Side-chain replacements in a minibinder against Cas2

The target was the bacterial CRISPR-associated endoribonuclease Cas2.

Target sequence: MSMTLAVTRNVSPRIRGFLASSMLELAPGVYSAPRLSPAVRDRIWTVLQDWFKAEQEASVVMVWQDANMPGGQSVKTLGLPPVELVELDGLIVTRHP

Starting binder sequence: SDEDDDDEDLDDEELLKKLKKWVKKEGYKVADDDIKALVQLHKELGGEKTLKSFKKYIKKILQ

The predicted pose of the binder on its target:
């Protein structure tokens, strides 16, 4: 189990209600789950993907601990350009492929 | 009508069938596949496996 963070912008009440049911709302549009299994996280993402089809000018970024990825984390987005984390000369930087 | 039945421990198919009917009755616009995903998510998050518990969970999300 690992910490998961979801940051949203301009999402509908349906998306906000769903995230608030599964995660802790730390601030408007910011959700955290301190101990979320990969299976639960993936199911949350599946519902988000399906419901996001009806959103307009909204975005979601989900990030979680992942020891096998650069910077020890994985990132997924909806409504934003894809983001990669890469190691370059000992530094972790973002890349938009 | 369904107050006492809401506390019953149902198998997954009976639960899903009753929830789909209830969602339609209440006027919520939710696809059947999403109801199935929500049922599974509620169980994985430690929710009780009763119709009453699932209705409360879905109400919290959709209202």

All structures and all effects of sequence changes were predicted by computation, and none was measured.

The first mutant, L62F, was predicted to strengthen binding greatly and displaced the starting design as the reference, the best design so far and the parent of the next mutant. In binder helix 4, L62 had rested against target R14. Phenylalanine kept that contact and also reached target W51, suggesting that its larger ring bridged the two side chains.

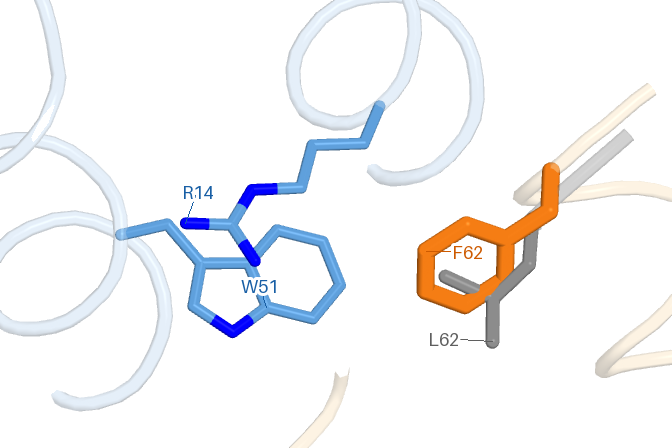
L62F beside target R14 and W51, with the old side chain in gray, the new one in orange and target residues in blue. The close-ups each come from a single predicted structure, whose polar contacts are dashed; only those that persist from model to model count as bonds in the text.

Y57S/I61S, also in helix 4, was computed to be highly unfavorable. Binder Y57 had lain against target S21, and I61 had covered target G17, F18 and W51. With two serines the binder could not be placed reliably, probably because too much nonpolar surface was gone.

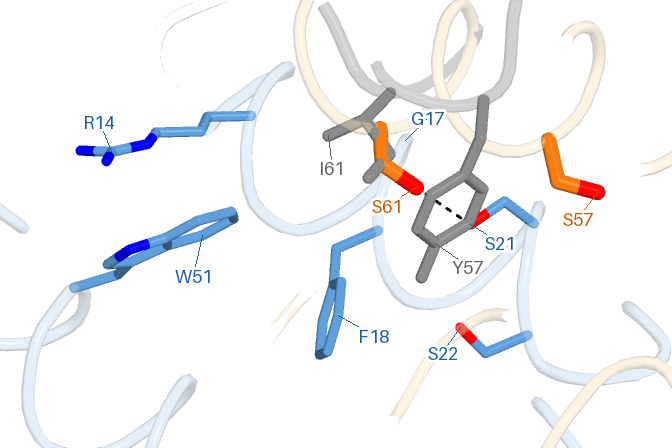
Y57S/I61S with target R14, G17, F18, S21, S22 and W51.

For L38V/I61F, the predicted effect was strongly negative. Binder L38, in helix 3, and I61 had both met target F18 and W51, and the mutant had no dependable binding mode. Shortening one side chain while enlarging the other may have spoiled the fit around these rings.

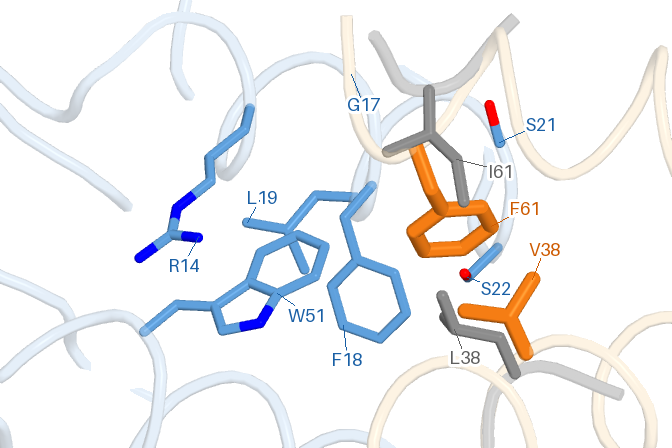
L38V/I61F overlaid on the reference pose, with target residues including G17, F18, S21 and W51.

D34S, in helix 3, was predicted to weaken binding severely. The aspartate had hydrogen-bonded to target W51, despite lying against the like-charged target D50. Serine left the binder's position uncertain, so in this background that bond may have mattered more than the repulsion.

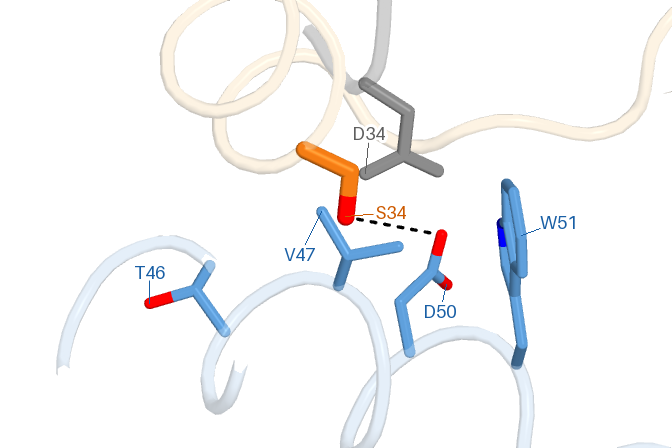
D34S near target T46, V47, D50 and W51.

V30I/L41I was computed to be favorable and became the reference. In helix 3, I41 kept the leucine's contacts with target F18, R43 and I44 and added target V40. In the binder's loop, I30 only grazed target W51, where valine had packed, and K29 lost its backbone hydrogen bond to target R14. A better fit of the beta-branched I41 was a plausible cause, although this mutant did not separate the replacements.

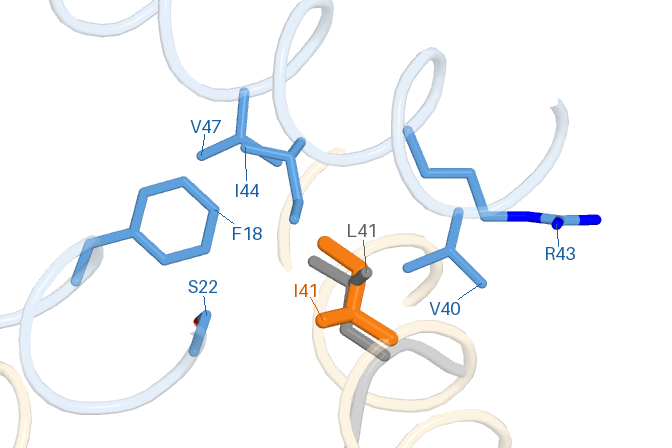
L41I among target F18, S22, V40, R43, I44 and V47.

The predicted effect of I41D/L45S was large and negative. Binder I41 had occupied the patch around target F18 and I44, while L45, a turn along helix 3, had touched target S22 and V40. No convincing complex emerged, presumably because charged and polar groups were poor partners for this largely hydrophobic surface.

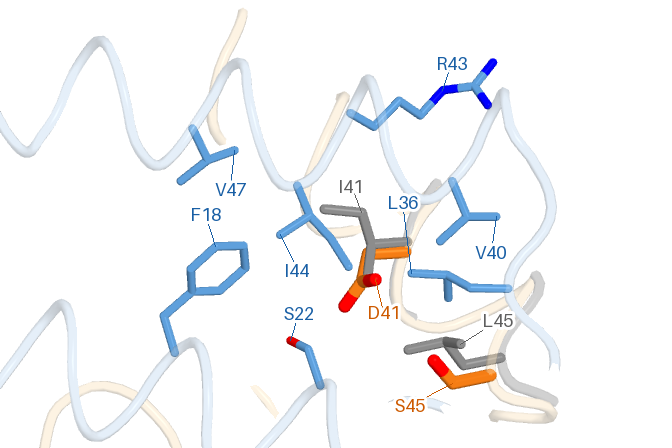
I41D/L45S overlaid on the reference pose, with target residues including F18, S22, V40 and I44.

K25R/E44D was computed to be neutral and was not kept. Binder position 25, in helix 2, made no lasting target contact with either side chain. In helix 3, D44 still met target V40 but lacked the glutamate's salt bridge to target R43, which suggested that the bridge contributed little.

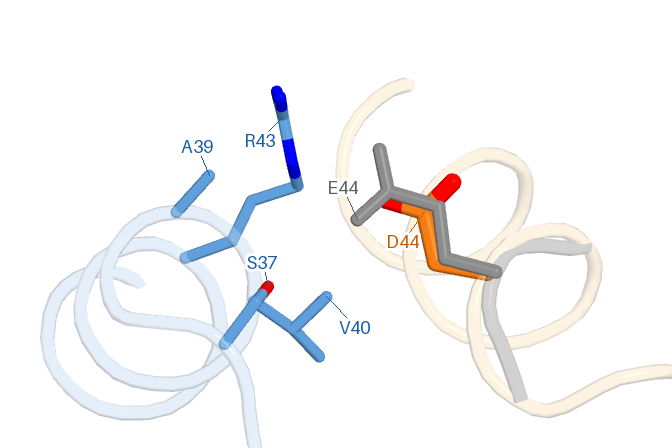
E44D near target S37, A39, V40 and R43.

K25R/D34S/A37Q was predicted to strengthen binding and became the reference. In helix 3, A37 had scarcely reached the target, whereas Q37 hydrogen-bonded to target R43 and lay across T46 and V47. Binder S34 gave up the bond to target W51 but formed one to target D50, with the charge repulsion gone; R25 stayed out of contact. Since D34S alone had fared badly, the glutamine may have supplied the anchoring that made serine acceptable.

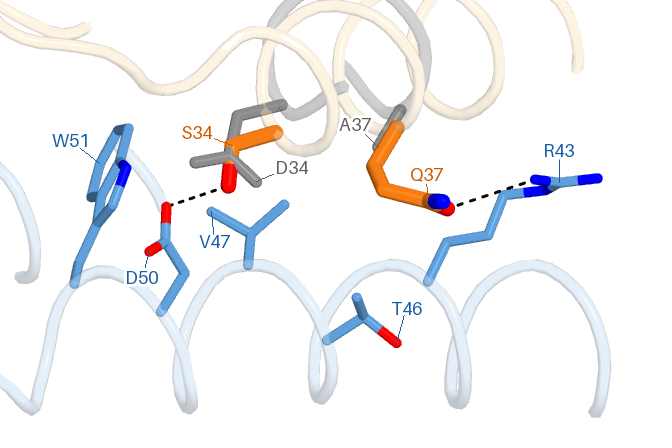
D34S/A37Q with target R43, T46, V47, D50 and W51.

L38W/E44S was computed to be very unfavorable. Binder L38 had nestled among target F18, V47 and W51, and E44 had paired with target R43. The mutant could not be positioned with confidence. Because losing that salt bridge had been tolerated earlier, crowding by tryptophan was the likelier cause.

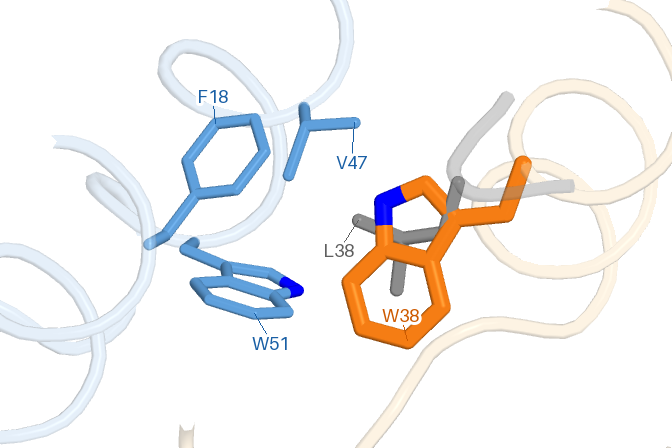
L38W overlaid on the reference pose, with target F18, V47 and W51.

The reversion I41L was predicted to weaken binding sharply. Leucine touched the same target residues, F18, R43 and I44, but binder I30, L38 and L45 lost their packing against target W51, V47 and V40, respectively. A hydrogen bond appeared between binder S34 and target W51. Isoleucine's shape seemed to help seat the surrounding interface.

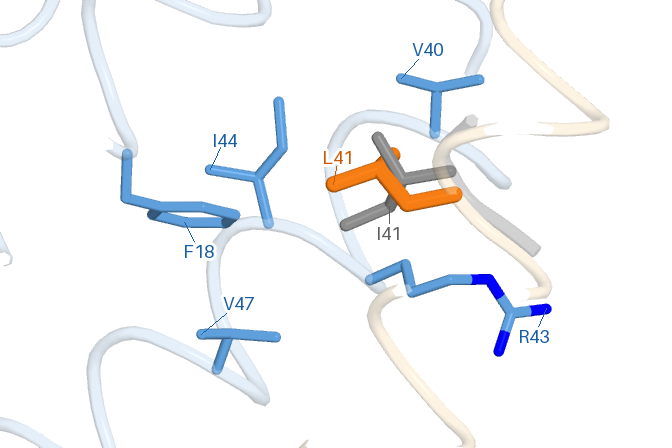
I41L among target F18, V40, R43, I44 and V47.

For I30L/Q37Y/Q40S, the predicted effect was negative. Binder L30 still met target W51. Y37 packed against target R43 without the glutamine's hydrogen bond, while S40, also in helix 3, added one to that arginine. Binder L38 lost contact with target V47 and W51, so the new side chains may together have disturbed the helix's hydrophobic packing.

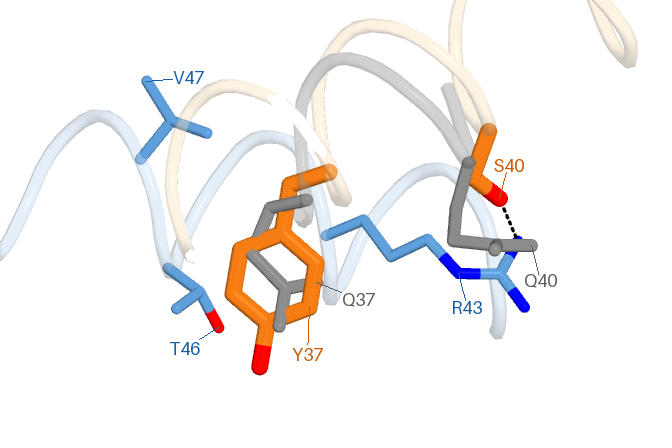
Q37Y/Q40S beside target R43, T46 and V47.

Q37N was computed to be unfavorable. The shorter amide kept the hydrogen bond to target R43 and the contact with V47 but no longer reached T46, and binder I30 came away from target W51. Glutamine's length apparently mattered along with its polar tip.

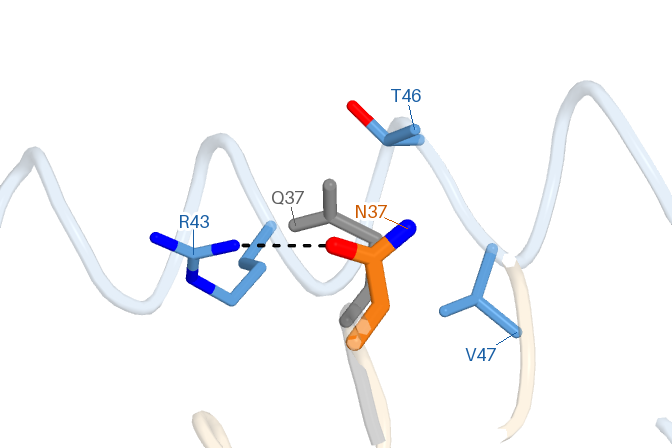
Q37N beside target R43, T46 and V47.

I41L/F54H was predicted to weaken binding. Leucine again kept the local contacts while binder I30, L38 and L45 lost packing. Binder position 54, in helix 4, had no persistent target contact before or after, and the contacts did not clearly explain why the penalty was smaller than for I41L alone.

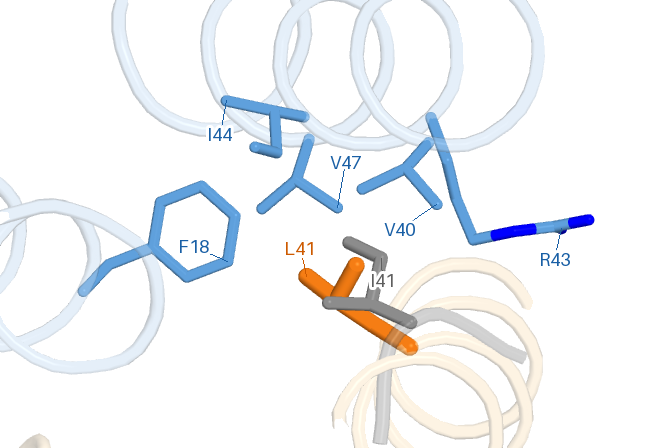
I41L with target F18, V40, R43, I44 and V47.

K18N left predicted binding essentially unchanged, and the reference stood. Neither lysine nor asparagine at this helix 2 position engaged the target.

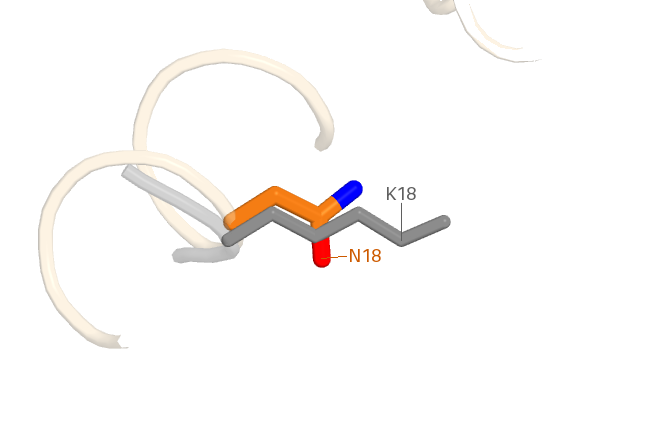
K18N, with no target residue near enough to be shown.

The predicted effect of K60R was negligible, and it was not retained. In helix 4, K60 had made no stable target contact in the reference, and arginine merely brushed target S21, probably too lightly to matter.

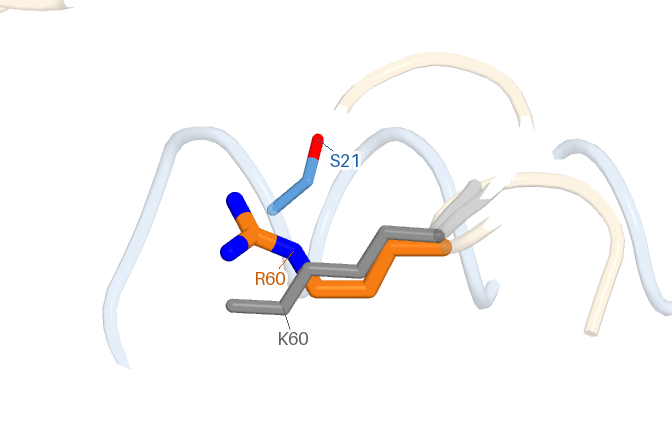
K60R near target S21.

S34D/V39A/F62L was computed to be about neutral, leaving the reference in place. Binder D34 regained its bond to target W51 and its like-charge approach to D50, while position 39 in helix 3 stayed off the interface. L62 lost target W51 and only skimmed R14. Given the earlier benefit of L62F, new contacts from binder Y57 to target S22 and binder K60 to target S21 may have compensated.

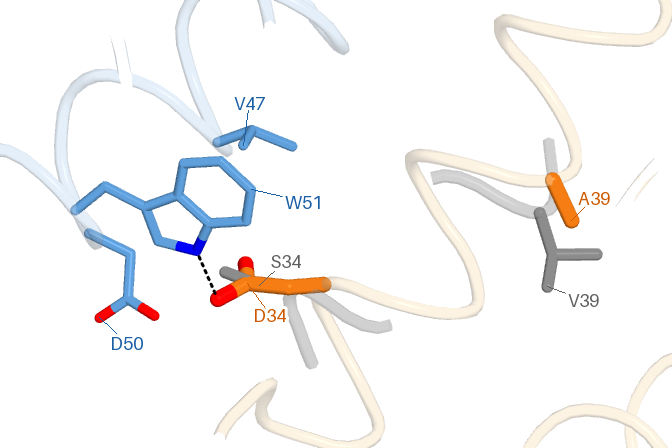
S34D/V39A with target V47, D50 and W51.

L38K/E44D was predicted to weaken binding drastically. No reliable pose remained to preserve the leucine's packing against target F18, V47 and W51. As E44D had been tolerated before, the likely problem was lysine's charge in this hydrophobic site.

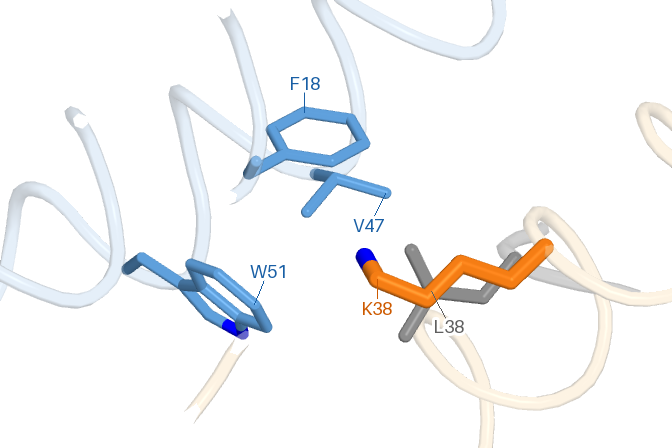
L38K overlaid on the reference pose, with target F18, V47 and W51.

For A31S/E44G, the predicted effect was positive, and this mutant became the reference. In the binder's loop, A31 had hardly touched target D50, whereas serine hydrogen-bonded to it. G44 gave up the salt bridge to target R43 and most contact with V40, while binder Y57 and K60 gained contacts with target S22 and S21. The new polar bonds may have outweighed the losses, but neither replacement was tested alone.

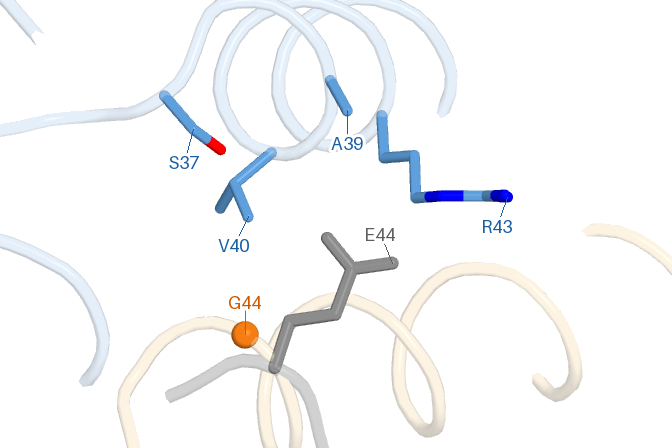
E44G near target S37, A39, V40 and R43.

S34F/Q37W was computed to be strongly unfavorable. Both rings found packing, F34 against target V47, D50 and W51, and W37 against target T46 and V47. However, the old side chains' hydrogen bonds to target D50 and R43 vanished, as did those from binder K29 and S31. Added bulk and a new bond from binder Q40 to target R43 apparently could not replace that network.

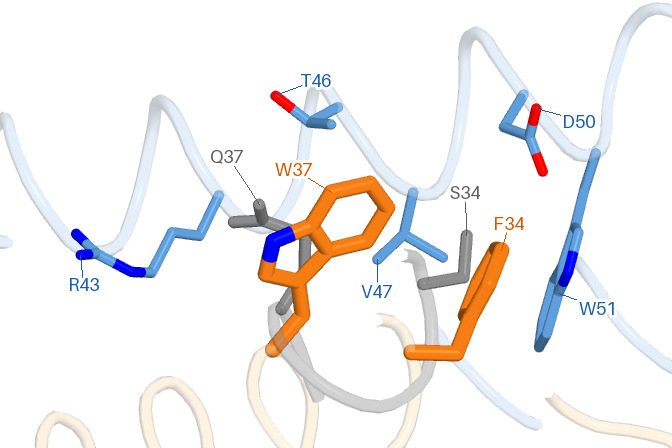
S34F/Q37W with target R43, T46, V47, D50 and W51.

The best design overall was the reference established by A31S/E44G. It carried K25R/V30I/A31S/D34S/A37Q/L41I/E44G/L62F and was predicted to bind far more strongly than the starting design, with a confidently modelled interface.

Final binder sequence: SDEDDDDEDLDDEELLKKLKKWVKREGYKISDDSIKQLVQIHKGLGGEKTLKSFKKYIKKIFQ

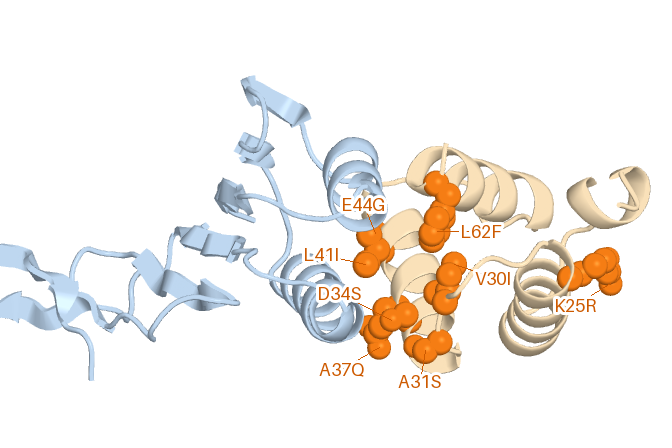
The final complex, with the target in pale blue, the binder in pale orange and side chains that differ from the start as orange spheres.

The predictions favored a binder that covered target F18, V40, I44, V47 and W51 with medium-sized aliphatic side chains: L38, I41, L45 and I61, supported by I30. Shape mattered, with isoleucine clearly preferred over leucine at binder position 41. Phenylalanine at 62 spanned target R14 and W51, although its advantage may have depended on the rest of the sequence.

Around this core, the predictions favored hydrogen-bonding side chains: glutamine at binder position 37 to reach target R43 and T46, serines at 31 and 34 facing target D50 when that glutamine was present, and Y57 beside target S21 and S22. The salt bridge from binder position 44 appeared dispensable. Disfavored mutants put charged, small polar or bulky aromatic side chains into the aliphatic core, shortened Q37, or placed aromatic rings at binder positions 34 and 37, though most of these replacements were seen only in combination.